# Mutations in a minibinder against a PsbP C-terminal domain-containing protein

The target is a PsbP C-terminal domain-containing protein from Flavobacteriaceae.

Target sequence: MKLTLIVLAFLLSATTVQAQEWEVYKNETLEFRAAYPDTPEKTVQKVSTAVGELDMHMIMYAPSSGDDNAVYSVIRSDYPKGQFEGADSEMYTKVLDGAVEGARSNLEGILIFDKTVTFNGFPGRNIKIEITGAYVYMNAILAYNTMFITQVICSTEKDNNTSIQKFLNSFDIIKIRGY

Starting binder sequence: MDDEEASFFGFPPDDKLAAQLRRLLRRLERRYEEREENGDGDGDDADDFILLIFIPVLRFVLRR

Every structure and effect described here comes from computational prediction rather than measurement.

## Step 1: Q20H and L28A

The starting binder is the first baseline. In its second helix, Q20 rests against target T132 and L28 against target N106. With Q20H and L28A, predicted affinity decreases, and both are discarded. The variant cannot be placed reliably on the target. Alanine may leave a gap beside N106, but the two effects are not separated.

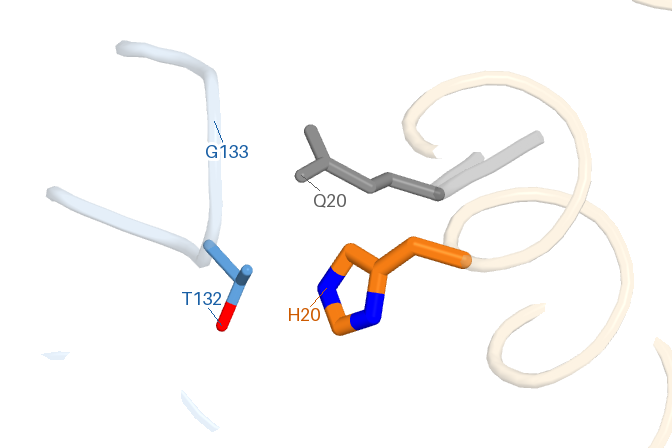
Q20H near target T132 and G133, with the old side chain gray, the new one orange and target residues blue. Dashes in these pictures mark polar contacts in a single prediction; the text counts only contacts that most of the models share.

## Step 2: V57W and F60L

In the binder's third helix, V57 touches target M60, while F60 lies across target E41, M60, Y61 and A62. The modelled interface deteriorates with V57W and F60L, so the baseline stands. No dependable binding geometry emerges. Crowding by tryptophan and loss of the phenyl ring are both plausible causes.

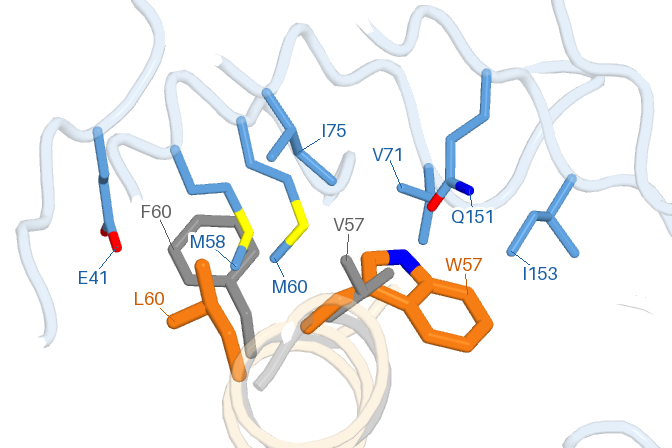
V57W and F60L with target E41, M58, M60 and V71.

## Step 3: Q20Y

Q20Y replaces the glutamine beside target T132 with an aromatic residue. Predicted affinity is essentially unchanged, and the mutation is not kept. Tyrosine reaches target I131 as well as T132, suggesting that extra contact here adds little.

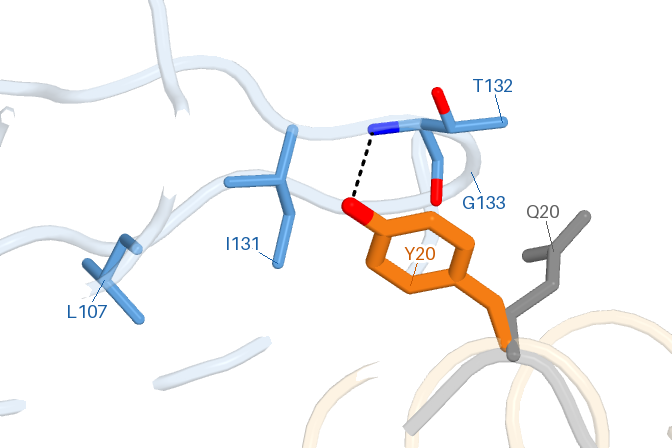
Q20Y beside target L107, I131, T132 and G133.

## Step 4: I50Q

I50Q alters a third-helix residue that sits against A99, G102 and A103 of a target helix. The modelled interface improves, and this variant becomes the baseline. Glutamine still meets G102 and A103, and binder D47 gains a hydrogen bond to target S105. A flexible, neutral amide may suit the backbone left accessible by these small target residues.

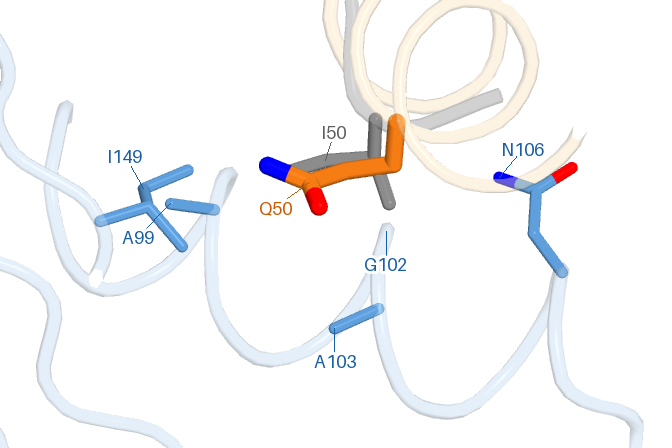
I50Q facing target A99, G102, A103 and N106.

## Step 5: F60L

F60L, now alone, removes the ring that covers target E41, M60, Y61 and A62. The result is a large predicted loss, and phenylalanine stays. The complex is too uncertain to assign contacts, but leucine probably cannot replace a broad, flat aromatic surface despite being hydrophobic.

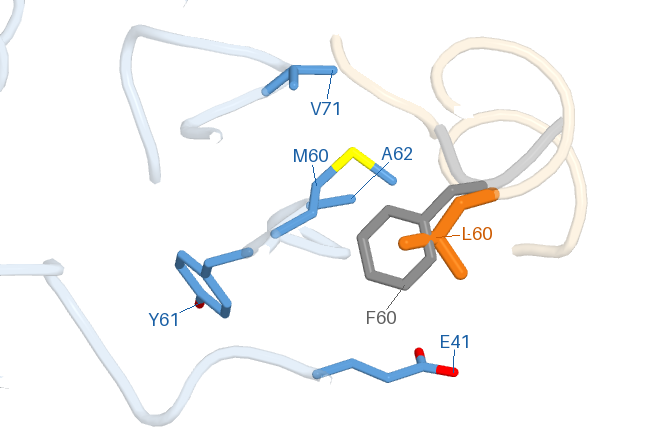
F60L against target E41, M60, Y61 and A62.

## Step 6: L21I

L21I changes a second-helix leucine that only grazes target I131. The variant underperforms in silico and is dropped. Isoleucine makes no consistent target contact, although binder L24 gains contact with target E108 and binder R64 bonds to the backbone of target P63. Branching close to the backbone may disturb the binder's own helix packing.

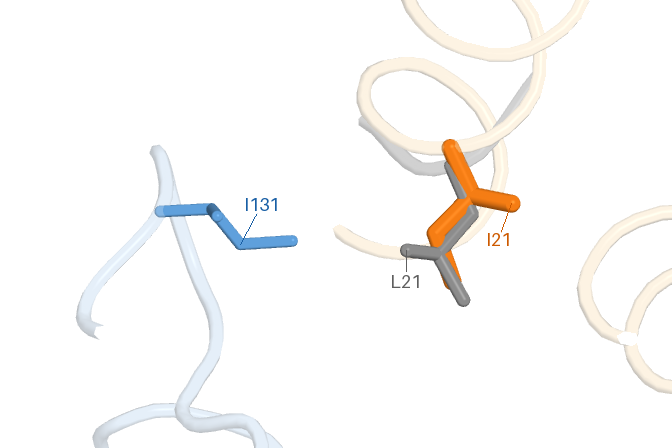
L21I near target I131.

## Step 7: L51N

L51, in the third helix, makes marginal contact with target N106. The L51N variant is expected to be a weaker binder, so leucine remains. Asparagine contacts N106 and bonds to it through its own backbone, but binder A46, D47 and Q50 lose interactions with target G98, S105 and A103, respectively. Those losses may outweigh the new bond.

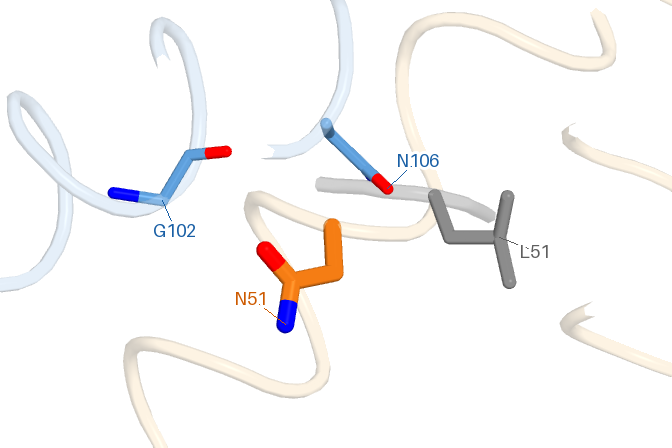
L51N beside target G102 and N106.

## Step 8: D40F and I53N

D40F changes a loop residue with no persistent target contact, and I53N a third-helix residue lying against target M56. Predicted affinity increases, and both mutations enter the baseline. F40 brushes target S48, N53 keeps the M56 contact, and binder R31 and F54 settle against target N106. These modest changes do not clearly explain the gain or show which mutation supplies it.

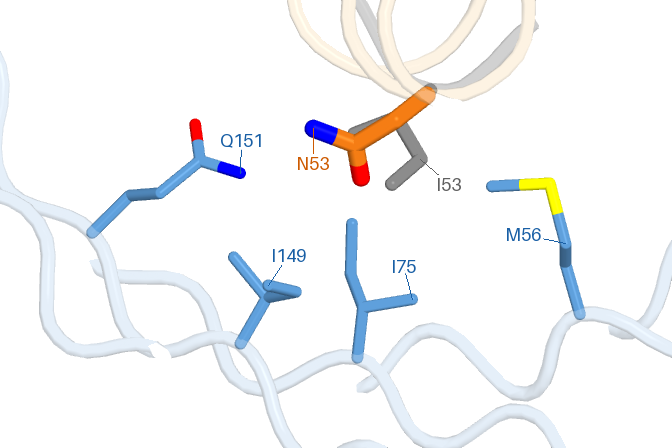
I53N among target M56, I75, I149 and Q151.

## Step 9: P13T, A19Y, F60L and V61I

This step combines P13T, A19Y, F60L and V61I. Beforehand, loop residue P13 touches target A70, second-helix A19 has no regular partner, F60 spans its patch around target M60, and V61 meets target V71. The modelled interface deteriorates sharply, and none is retained.

T13 now meets target E157, Y19 stays unengaged, and I61 touches target A70 and V71. L60 keeps target M60 and A62 but loses E41 and Y61. Given step 5, F60L is a likely contributor.

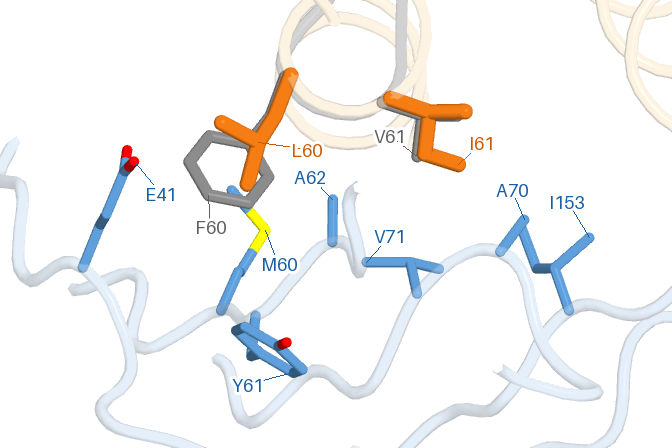
F60L and V61I with target E41, M60, Y61, A62, A70 and V71.

## Step 10: Q50R

Q50R puts a long, charged side chain where glutamine contacts target A99, G102 and A103. Predicted affinity decreases greatly, and Q50 stays. Arginine retains only G102, the binder shifts, and binder R31 and A46 lose their hold on target N106 and G98. Arginine is probably too large for this close approach between helices.

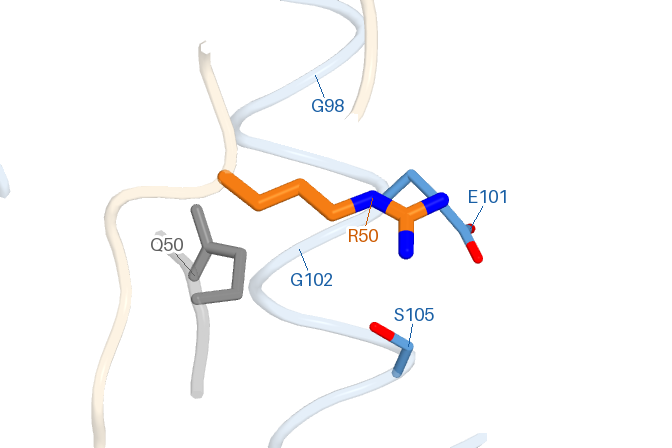
Q50R near target G98, E101, G102 and S105, with the old binder superimposed on the new pose.

## Step 11: F60H

F60H substitutes a smaller, polar ring for the one against target E41, M60, Y61 and A62. This variant underperforms in silico by a wide margin and is rejected. Histidine holds E41 and M60 but loses Y61 and A62. New hydrogen bonds from binder Q50 and N53 apparently cannot compensate, pointing again to a need for broad nonpolar coverage.

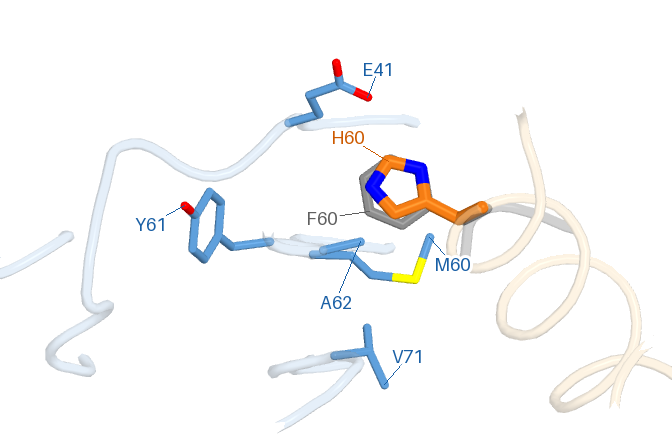
F60H against target E41, M60, Y61 and A62.

## Step 12: R31K and V57A

Second-helix R31 touches and hydrogen-bonds to target N106, while V57 contacts target M60. Together, R31K and V57A bring a large predicted loss, leaving the baseline unchanged. The binder's placement becomes uncertain. Alanine may leave a cavity beside M60, although this pair does not isolate that effect.

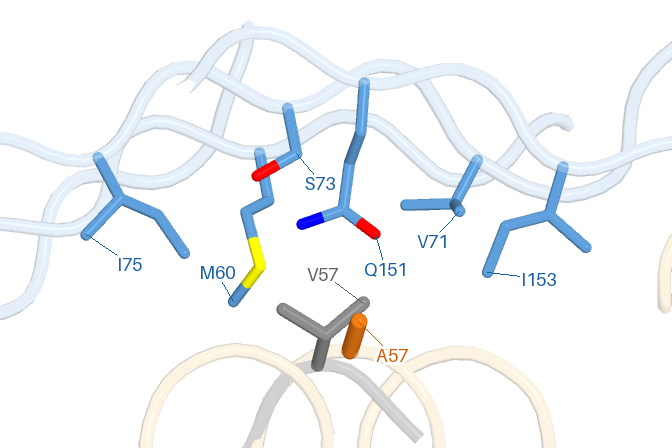
V57A among target M60, V71, I75 and I153.

## Step 13: V57D

V57D alone replaces the valine against target M60 with an acidic residue. The variant is expected to be a much weaker binder and is set aside. No reliable complex is obtained. A likely reason is the cost of burying a charge near target M60, V71 and I153, all hydrophobic.

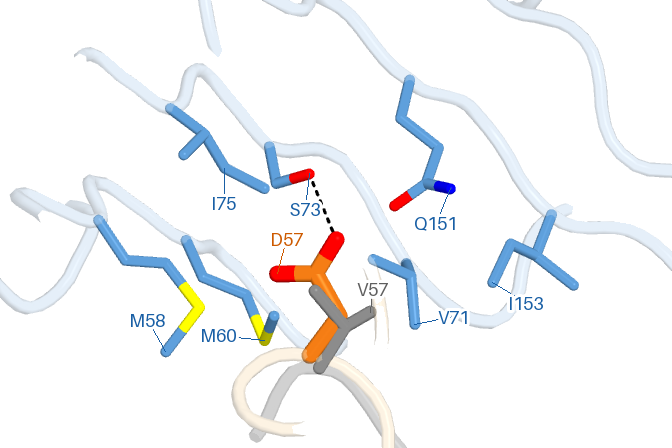
V57D among target M58, M60, V71, I75 and I153.

## Step 14: L28A, Q50V, N53D and R64F

In the baseline, L28 touches target N106, Q50 meets target A99, G102 and A103, N53 contacts target M56, and terminal R64 skims target A62 to S64. With L28A, Q50V, N53D and R64F, the modelled interface deteriorates severely, and all are discarded.

The binder moves, placing V50 against target G98 and G102. A28 and D53 make only faint contacts, F64 has no lasting one, and hydrogen bonds to target S105 and N106 disappear. The loss cannot be assigned to any single mutation.

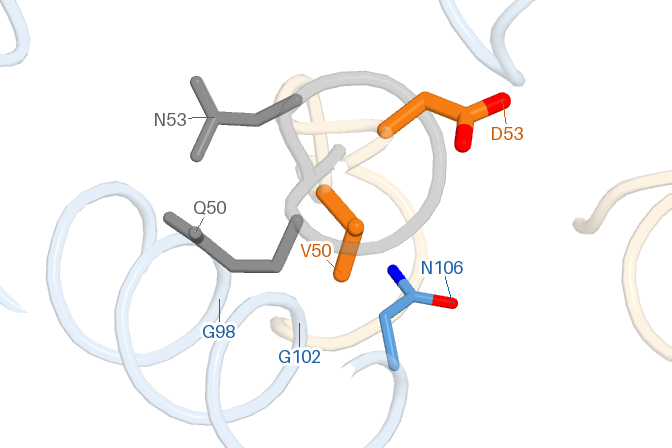
Q50V and N53D near target G98, G102 and N106, with the old binder superimposed on the new pose.

## Step 15: L52Q

L52Q changes the third-helix leucine resting on V47 in a target strand. A predicted gain follows, making this the baseline. Glutamine preserves the V47 contact and adds a hydrogen bond to the backbone of target S48. Binder D45 and Q50 also gain bonds to the backbones of target A50 and A99. The amide probably helps by satisfying an exposed backbone group without sacrificing packing.

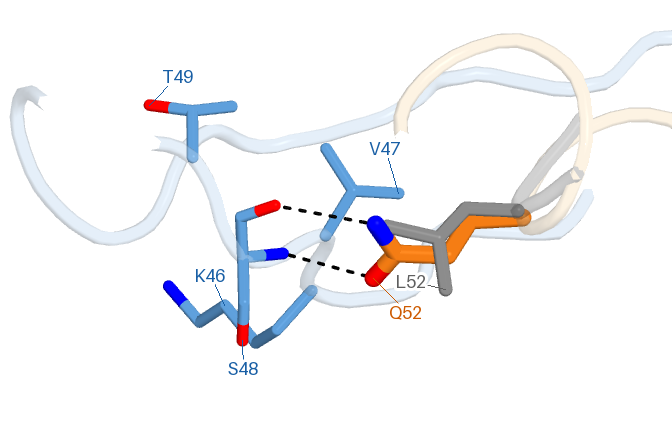
L52Q alongside target K46, V47, S48 and T49.

## Step 16: R31K, G41N, A46E and R64K

Binder R31 bonds to target N106 and forms a salt bridge with target E108, while loop residue G41 grazes target A50. Third-helix A46 touches target G98, and R64 engages target A62 and P63. The variant carrying R31K, G41N, A46E and R64K outperforms the baseline in silico and replaces it.

K31 keeps the N106 bond without the salt bridge, and N41 has no stable contact. E46 adds a hydrogen bond to target Y79, K64 bonds to the backbone of target A62, and binder F40 pairs backbone to backbone with target A50. These bonds may explain the gain, though no mutation is isolated. The tolerance of K31 here makes V57A the likelier cause of the loss in step 12.

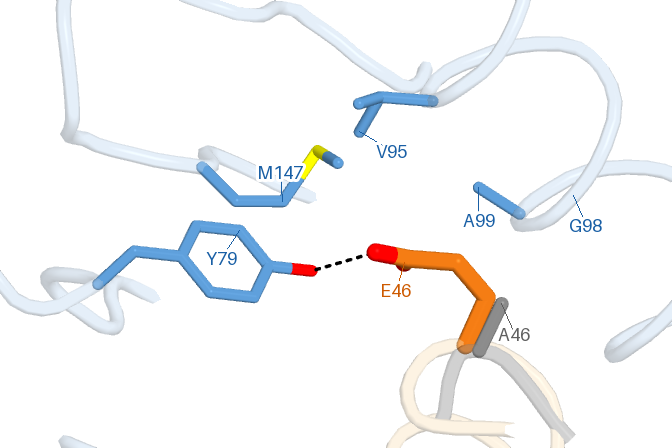
A46E near target Y79, V95, G98 and M147.

## Step 17: V57T and L58F

V57T and L58F alter third-helix neighbors, of which V57 contacts target M60 and L58 scarcely reaches target I153. Predicted affinity decreases steeply, and neither is kept. The resulting arrangement is unreliable. Threonine's hydroxyl may be unwelcome in a nonpolar site, or phenylalanine may crowd the interface.

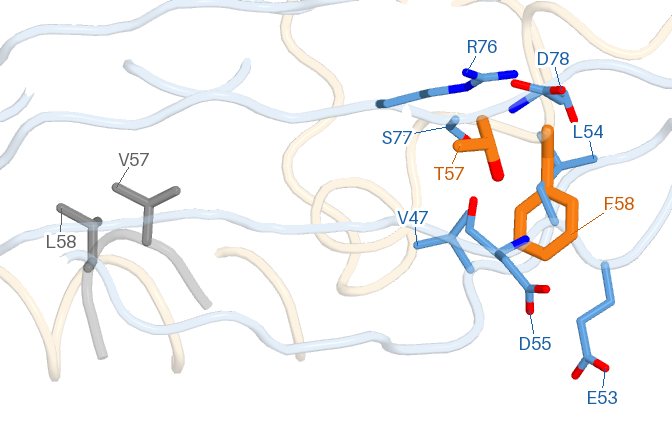
V57T and L58F, with the variant superimposed on the earlier pose and target V47, L54, R76 and S77 drawn.

## Step 18: D45Q and D47S

In the third helix, D45 hydrogen-bonds to the backbone of target A50, and D47 to target N106. D45Q and D47S leave predicted affinity about level and are not adopted. Binder Q45 instead touches target T49 and bonds to target Q83, while S47 preserves the N106 bonds, suggesting an even exchange.

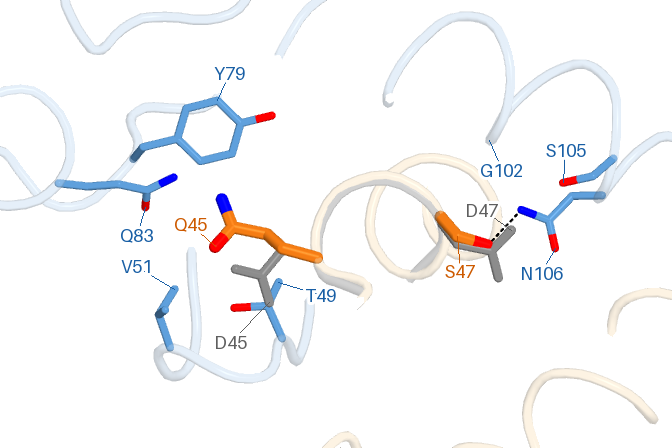
D45Q and D47S with target T49, Q83, S105 and N106.

## The final design and what the predictions favor

The best design is the one from step 16, which is expected to be a much stronger binder than the start. It carries R31K, D40F, G41N, A46E, I50Q, L52Q, I53N and R64K.

Final binder sequence: MDDEEASFFGFPPDDKLAAQLRRLLRRLERKYEEREENGFNDGDDEDDFQLQNFIPVLRFVLRK

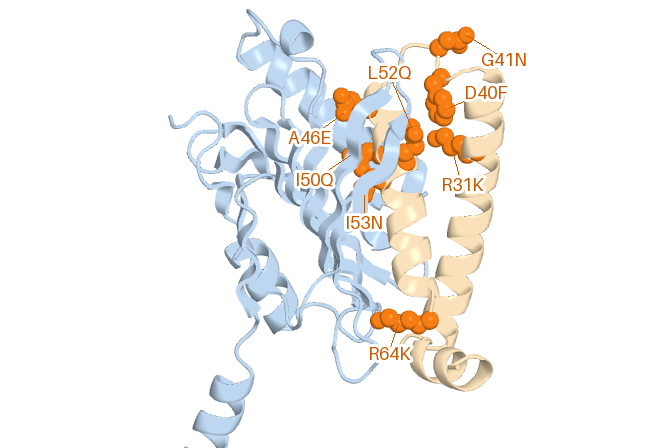
The final complex, with the target pale blue, the binder pale orange and side chains that differ from the start as orange spheres.

The predictions favor a third helix that combines nonpolar anchors with well-placed amides. Around target M60, they favor phenylalanine at binder position 60 and a compact hydrophobic residue, valine, at 57. Binder F49 and F54 supply further packing, against target M147 and L107 among others, but neither is varied.

Glutamine is favored at binder position 50, facing the target helix, and at 52, beside the backbone of target S48, each on the evidence of a single mutation. Binder F40, E46, K64 and N53, which finally bonds to target Q151, are supported only in combinations. Around target N106, leucines at binder positions 28 and 51 accompany hydrogen-bonding residues at 31 and 47.

The predictions argue against smaller or polar replacements for binder F60, charge at 57, arginine at 50, asparagine at 51 and isoleucine at 21. New hydrogen bonds appear most useful when the surrounding packing survives.